Redesigning a Minibinder Against a Bacterial Nucleotidyltransferase Family Protein

The target was a bacterial protein of the nucleotidyltransferase family, possibly a single domain of it.

Target sequence: MRIHHELDLLRVVKEDRWMMNILAAVRDLHLPDSWVCAGFVRSKVWDVQHGFTERTPLGDVDVIYYDPDDIREEVEKSWEAQLRSTAPSVPWSVKNQARMHTVNGLAPYSSSTDGMSKFPETATALGLAMDEYGELRLAAPHGVSDALELTVRPSPHFRANSQLHPIYEARVAGKNWQAVWDQLQVLSVREN

The starting design was a helical minibinder of 64 residues: MTKEELEEIFEELMTKFDDEEFEKYIEYMFEEAKEEGGDTEEVKEVIEEMKEKYNIYKELRKLN

Predicted structure:
Amino acid sequence: MRIHHELDLLRVVKEDRWMMNILAAVRDLHLPDSWVCAGFVRSKVWDVQHGFTERTPLGDVDVIYYDPDDIREEVEKSWEAQLRSTAPSVPWSVKNQARMHTVNGLAPYSSSTDGMSKFPETATALGLAMDEYGELRLAAPHGVSDALELTVRPSPHFRANSQLHPIYEARVAGKNWQAVWDQLQVLSVREN
Amino acid sequence: MTKEELEEIFEELMTKFDDEEFEKYIEYMFEEAKEEGGDTEEVKEVIEEMKEKYNIYKELRKLN
């Protein structure tokens, strides 16, 4: 295992030109409270911890932001189109966290990190952003330990809400991450 | 079919459906309930709960 803490995580990302180009592209949109998150960060950590020398392909590159003043979904698609014009091979997904509570009947999120904290797994609740000087910032509402230690477990939000338990189980079964990263320990909602 | 039975069946099948299959399952369950004695409020409530839960799953399926 080559990543032992947050500083190691930031170092391996800074050495990855593909990730740095993606982070810079998102920064240049100047979206409020924006992060590249979820599998973008998590898969890099898992690749490095497994000693992979080539990137495991991502189905999506998940971008989140927080703009309560314009929650129209077509605005998200417009941002995706702008990103696609500069990086057409990247499978962009852009979601305004200010509208995502409407999907699940929750109280509105207060920030992008608040929305991220309610992702299904602690290891998925990770985000990166780049500032104007090219320096990285990490969002880790549940810490980095589960991702670094190859543990897949439900986030506190999913663990605490029994109606979400089948959704967590369905997601981890459907994703089948152990087929790629065979050292992962995937916990059921009961094992956490 | 009781509410609990409908919920159990849904949870077994949720990861097996694509979006079109889910819509057809909902239509089937609604028509079955209607044929058995009419369209009760309890059945409608269960169907709405299933739709909400499937929508959450569908959006989370998109999250990498």

The site on the target included a helical surface bearing Pro166, Ile167 and Ala170, a hydrophobic patch around Phe119, Pro120 and Phe158, and a polar region with Arg42, Asp60, Asp62, Arg171 and Lys175. The binder met it with its first and third helices and a short C-terminal tail. Every structure and binding outcome described here was computed, and none was measured. Each design was made from the best one so far, called the incumbent, and compared with it.

The first design combined F10L, E11V and N64S, and its predicted binding outlook was strongly positive. In the binder's first helix, Glu11 had touched only the target's Pro166, whereas valine also reached Glu169 and Ala170, plausibly suiting a largely nonpolar surface beside an acidic residue. At the tail, Ser64 kept the backbone hydrogen bonds to the target's Arg42, Asp62 and Arg171, gave up contact with Asp60, and added hydrogen bonds to Asp62 and the Gly39 backbone. Binder position 10 made no steady contact before or after. The credit could not be divided, and all three changes were carried forward.

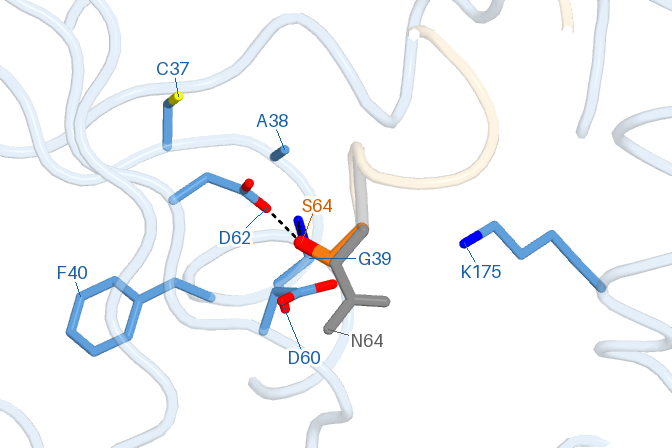
N64S near the target's Gly39, Asp60 and Asp62, with the old side chain in gray, the new one in orange and target residues in blue. Throughout, dashed lines are the polar contacts of just the one model drawn; the text goes by what most predictions agree on, which may be fewer bonds.

For K44E, the computed call was flat. This position in the binder's third helix had no lasting contact with the target as either lysine or glutamate, which probably explains why reversing its charge mattered so little. The incumbent stayed.

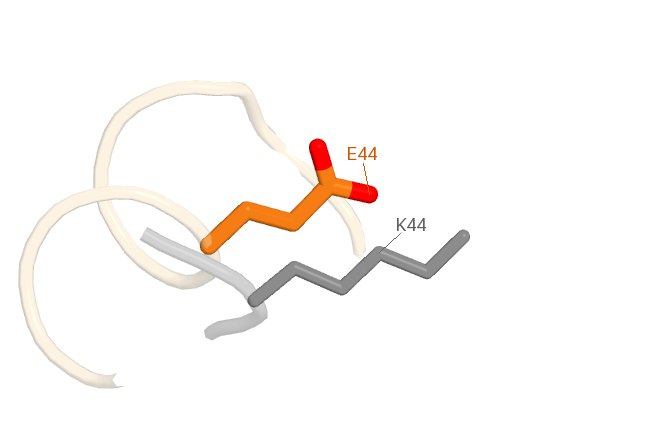
K44E, with no target residue near enough to be drawn.

Predicted affinity after L60I, K62R and L63F turned out far lower. The binder's Ile60 added contacts with the target's Ile167 and Arg171, Phe63 spread to Pro120 and Thr124, and position 62 remained peripheral. However, the binder's Ile56 lost the target's Asn104, and Ser64 exchanged its backbone hydrogen bond to Asp62 for a bond to Asp60. The bulkier ring may have disturbed the tail, although no single change could be blamed.

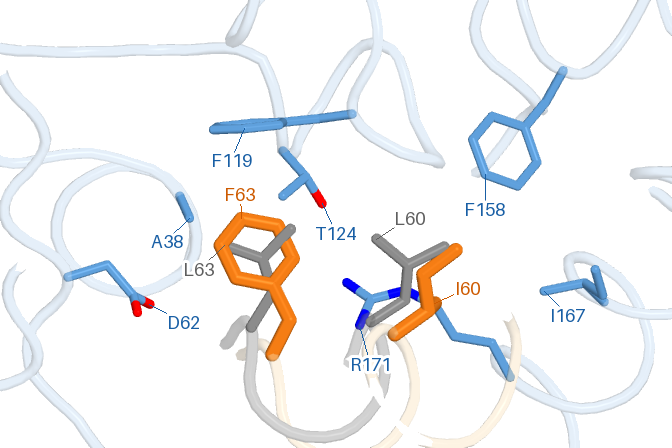
L63F and L60I among the target's Ala38, Asp62, Phe119, Thr124, Phe158 and Ile167.

L63G, tested alone, was predicted to reduce binding greatly. In the binder's tail, Leu63 had rested against the target's Ala38, Asp62 and Phe119. Glycine kept the backbone hydrogen bonds to Arg171 and Lys175 but lost all that packing. Those bonds were apparently not enough without a side chain to fill the space, and glycine may also have loosened the tail.

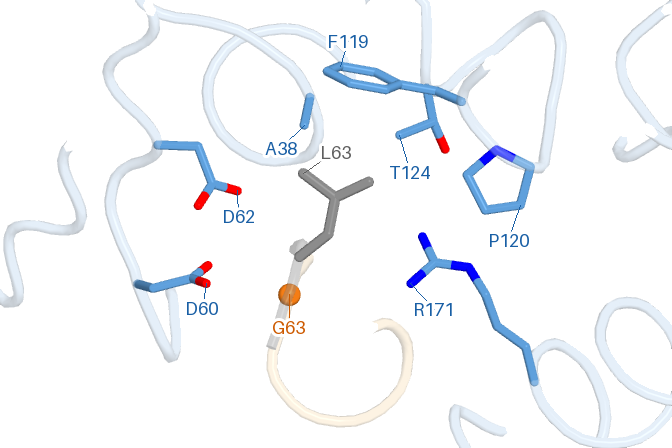
L63G beside the target's Ala38, Asp62, Phe119 and Arg171.

With L60M, L63Y and S64N, the modelled outlook was negative. The binder's Met60 added contact with the target's Ile167, while Tyr63 left Ala38, reached Lys95 and hydrogen-bonded to Gln97. Restoring Asn64 traded serine's bonds to Gly39 and Asp62 for bonds to Asp60. Either tail change could have been costly, and the new polar contacts did not rescue the combination.

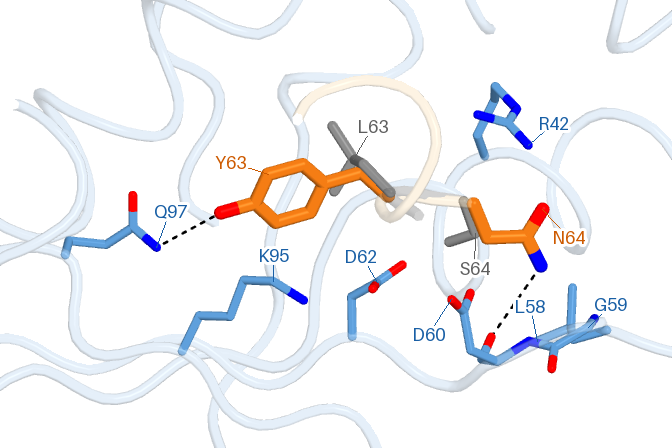
S64N and L63Y with the target's Arg42, Asp60, Asp62, Lys95 and Gln97.

The call for K62I was that predicted binding went down. The binder's Lys62, at the end of the third helix, only grazed the target's Asp60 and Asp62, and isoleucine did much the same while brushing Ser93. These contacts did not explain the loss. A positive charge near the acids may have helped, or the branched isoleucine may have suited the helix end poorly.

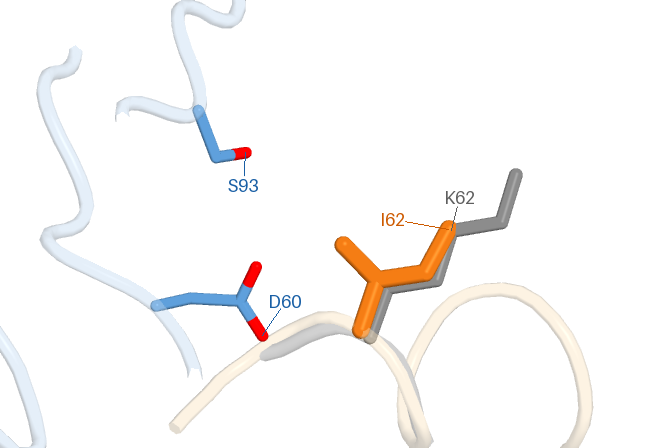
K62I near the target's Asp60 and Ser93.

Computed affinity following M14G was much lower. The binder's Met14 had lain against the target's Ala170, which glycine scarcely reached, and the nearby Val11 lost the target's Pro166 and Glu169. Removing the side chain, and placing a flexible residue inside a helix, probably unsettled this whole stretch of the interface.

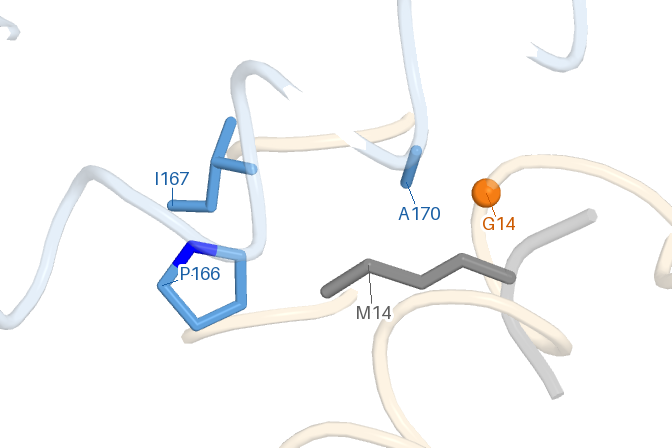
M14G opposite the target's Pro166, Ile167 and Ala170.

L60F came next and was predicted to enhance binding. The binder's Leu60 had touched the target's Pro120 and Phe158. Phenylalanine kept both, along with the backbone hydrogen bond to Arg171, and extended to Asn104, Leu106 and Ile167. The binder's Ile56, Glu59 and Leu63 also gained contacts. The aromatic ring appeared to fill this mostly hydrophobic pocket more completely, and the design became the incumbent.

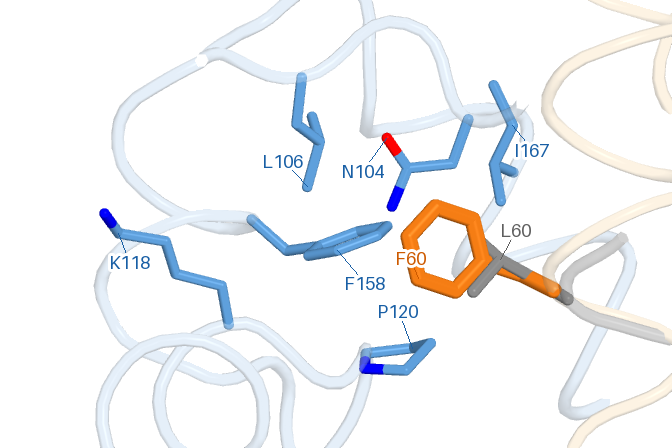
L60F among the target's Asn104, Leu106, Pro120, Phe158 and Ile167.

The predicted outlook for K53R, F60Y and L63I was neutral. The binder's Arg53 hydrogen-bonded to the backbone of the target's Gln163, a residue that lysine had simply leaned against. Tyr60 kept most of the pocket contacts but lost Leu106, and Ile63 retained side-chain packing only with Phe119. The first helix gained a little contact overall, so gains may have offset losses. The incumbent was kept.

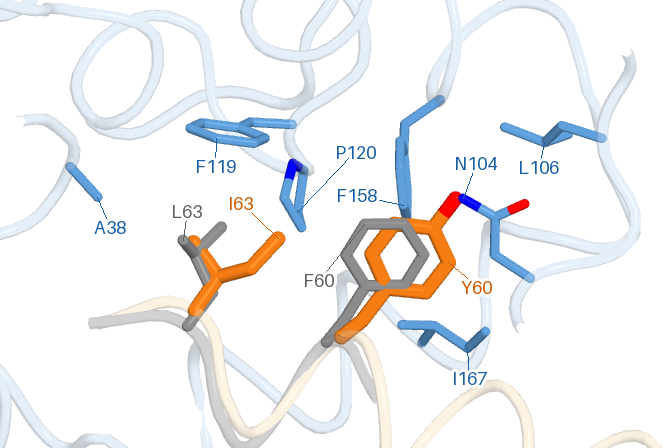
F60Y and L63I with the target's Ala38, Leu106, Phe119, Pro120 and Phe158.

For E4Q, T15S and R61M, the modelled call was weaker binding. Replacing the binder's Glu4 removed a salt bridge to the target's Arg190. Ser15 touched Ala173 in place of Ala170, and Met61 kept the backbone bond to Lys175 while adding contact with Arg171. The binder's Met14, Lys53 and Ile56 lost contacts too. The missing salt bridge and looser packing were both plausible causes.

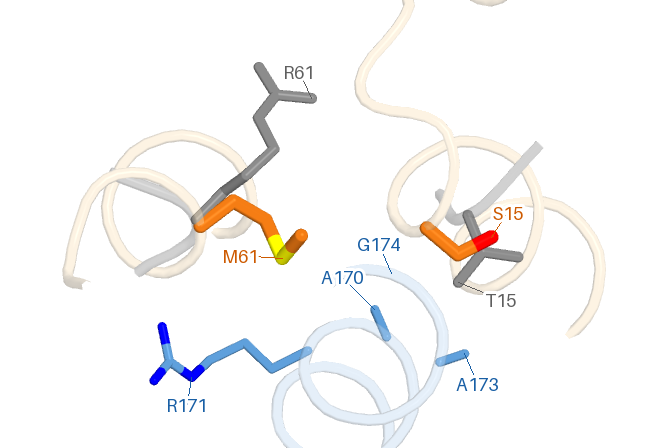
R61M and T15S beside the target's Ala170, Arg171 and Ala173.

Predicted affinity fell sharply with F60K, R61H and S64F. No reliable bound arrangement emerged, so the new contacts were unknown. In the incumbent, the binder's Phe60 filled the hydrophobic pocket, Arg61 bonded through its backbone to the target's Lys175, and Ser64 sat in a hydrogen-bond network. A charge in the pocket and a large ring in that network were both likely liabilities.

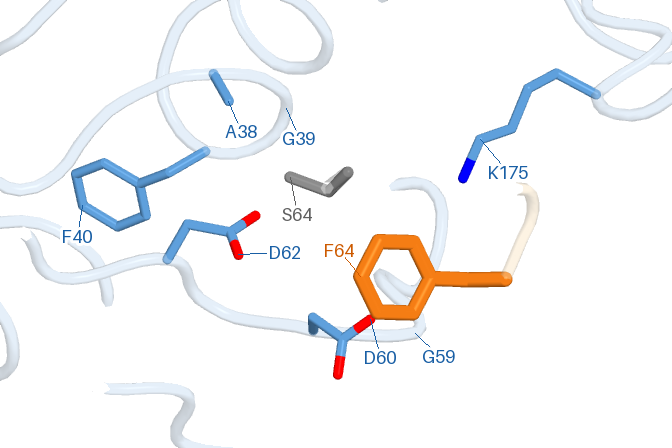
S64F laid onto the earlier design's pose, near the target's Gly39, Asp60, Asp62 and Lys175.

K53Q on its own was predicted to do essentially nothing to binding. Glutamine at this third-helix position kept lysine's contact with the target's Gln163 and added a hydrogen bond to its backbone. An exposed hydrogen bond often gains little over bonding to water, which may explain the result. The change was not adopted.

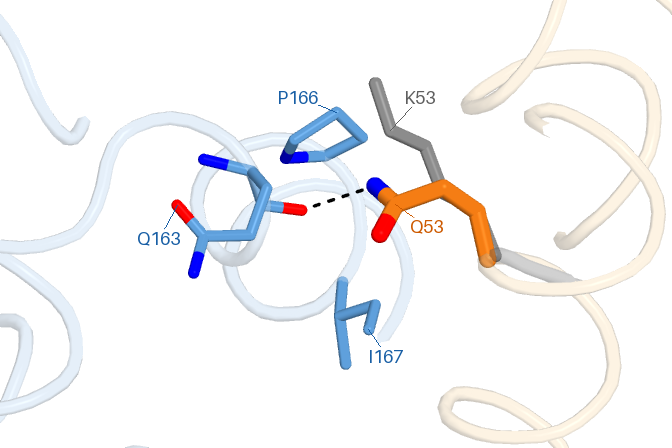
K53Q beside the target's Gln163, Pro166 and Ile167.

Together, T15I, K53Q and F60L had a neutral computed outlook. The binder's Ile15 touched the target's Ala173 as well as Ala170, and Gln53 again bonded to the Gln163 backbone. Leu60 gave up Asn104, Leu106 and Ile167. Since phenylalanine had outperformed leucine earlier, the extra packing at position 15 may have compensated, but it was never tested alone. The incumbent remained.

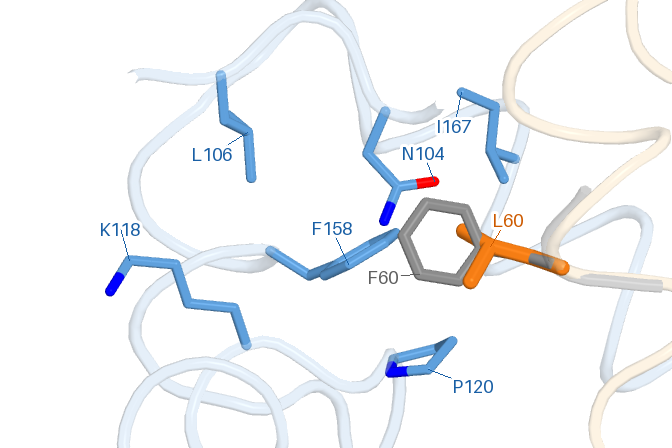
F60L among the target's Asn104, Leu106, Pro120, Phe158 and Ile167.

The call for I56Y was a large drop in predicted binding. In the binder's third helix, Ile56 had touched the target's Gly105 and Ile167. Tyrosine kept Ile167 and exchanged Gly105 for Asn104 and Leu164, but the binder's Phe60, one turn away, lost Leu106 and Ile167. The large ring seemed to prevent its neighbor from seating fully.

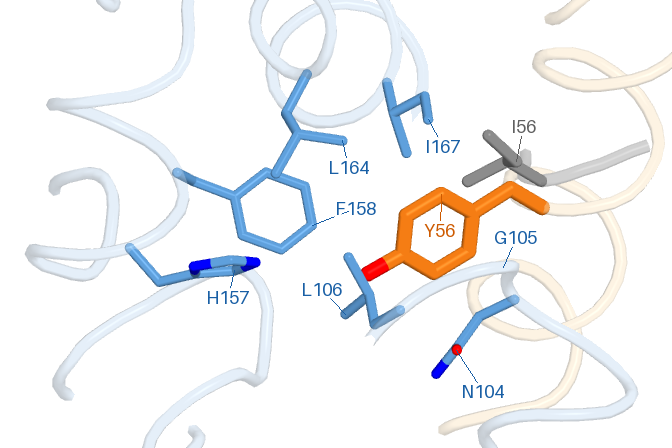
I56Y among the target's Asn104, Gly105, Leu106, Leu164 and Ile167.

Modelled affinity following I56T, Y57L and F60Y was far lower. The binder's Thr56 touched only the target's Ile167, Leu57 kept Ile167 and Ala170 while adding Arg171, and Tyr60 again lacked Leu106. Because Tyr60 had been tolerated in another combination, suspicion fell on the smaller, more polar residue at 56 or the loss of the ring at 57.

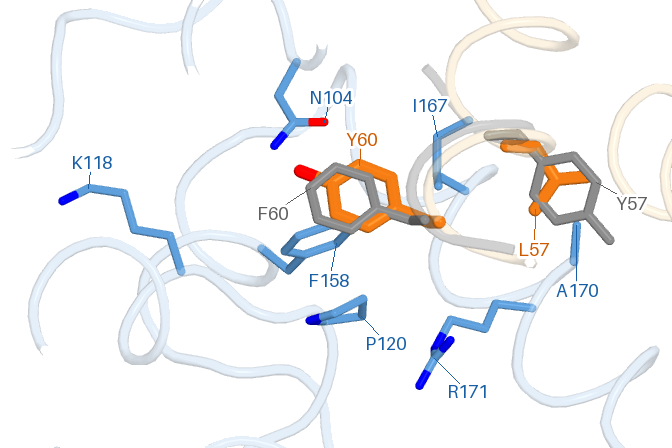
F60Y and Y57L with the target's Pro120, Phe158, Ile167, Ala170 and Arg171.

The single change F60R was predicted to reduce binding severely, and the binder could not be placed on the target with confidence. Its Phe60 had been surrounded by the target's Leu106, Pro120, Phe158 and Ile167. Arginine would bring a positive charge into these nonpolar surroundings, close to Arg171. This strengthened the inference that Lys60 had been harmful as well.

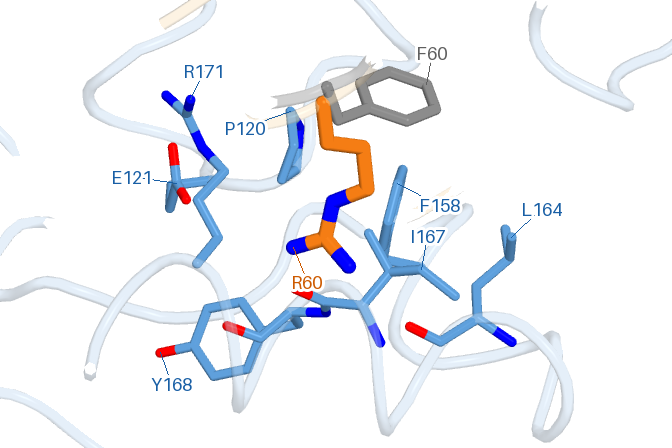
F60R laid onto the earlier design's pose, near the target's Pro120, Phe158, Ile167 and Arg171.

For E59Q, the predicted outlook was neutral. Glutamine at this third-helix position touched the target's Val103 and Asn104 just as glutamate had, and the binder's Asn55 gained a hydrogen bond to the Val103 backbone. The negative charge appeared dispensable, but removing it did not displace the incumbent.

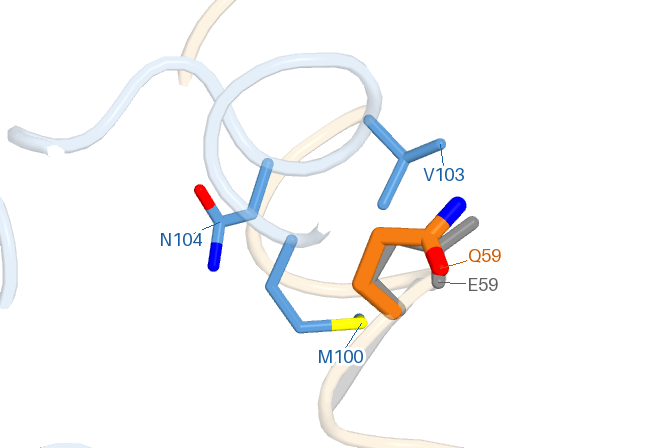
E59Q beside the target's Met100, Val103 and Asn104.

The computed call for K53Q, N55K and E59H was stronger binding. The binder's Gln53 bonded to the target's Gln163 backbone and touched Ile167. Lys55 lay against Val103, which asparagine had only skimmed, and His59 moved from Val103 to Met100 while keeping Asn104. The binder's Ile56 also gained Leu106 and Leu164, and Phe60 gained Phe119. Since K53Q alone had been neutral, the benefit probably required Lys55, His59 or both, perhaps through closer seating of the helix. All three changes were kept.

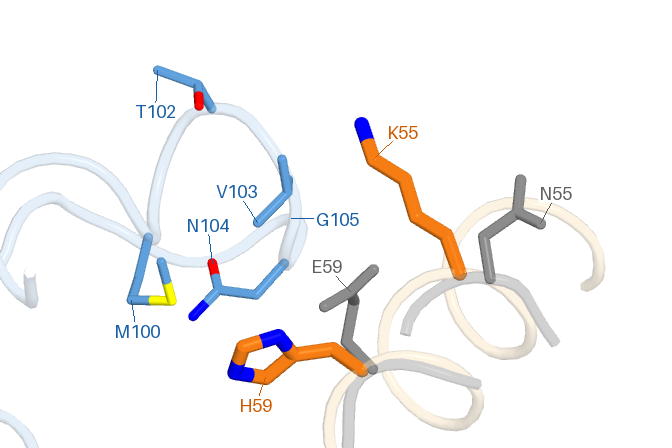
E59H and N55K along the target's Met100, Val103 and Asn104.

This last design was the best overall, with a confidently modelled interface and far better predicted binding than the start. It carried F10L, E11V, K53Q, N55K, E59H, L60F and N64S.

Final sequence: MTKEELEEILVELMTKFDDEEFEKYIEYMFEEAKEEGGDTEEVKEVIEEMKEQYKIYKHFRKLS

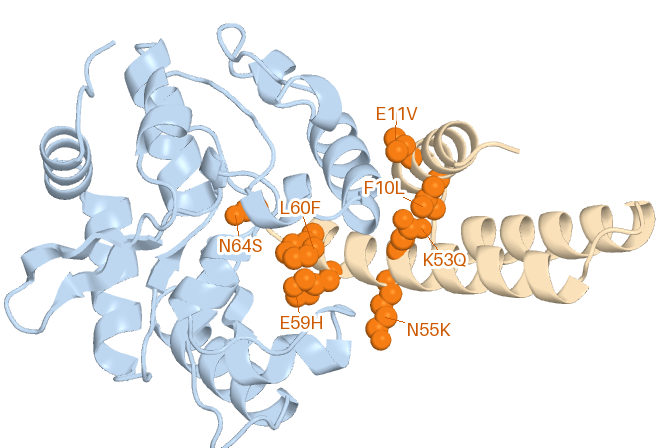
The final complex, with the target in pale blue, the binder in pale orange and side chains that differ from the start as orange spheres.

The predictions favored a hydrophobic center on the binder's third helix. Position 60 did best with phenylalanine against the target's Leu106, Pro120, Phe158 and Ile167, while leucine and tyrosine were tolerated in combinations. Beside it, they favored a compact isoleucine at 56 and keeping Tyr57. On the binder's first helix, Val11 and Met14 covered the target's Pro166 to Ala170 surface. In the tail, they favored leucine at 63, or possibly isoleucine, against the target's Phe119, and a small hydrogen-bonding serine at 64, with the binder's terminal backbone engaging the target's Arg42, Arg171 and Lys175.

At the edges, the predictions supported keeping the binder's Lys62 and, less certainly, Glu4, and they favored Gln53, Lys55 and His59 as a set. They argued against positive charge at binder position 60, glycine at 14 or 63, tyrosine at 56 and, on the evidence of combined changes only, aromatic rings at 63 or 64.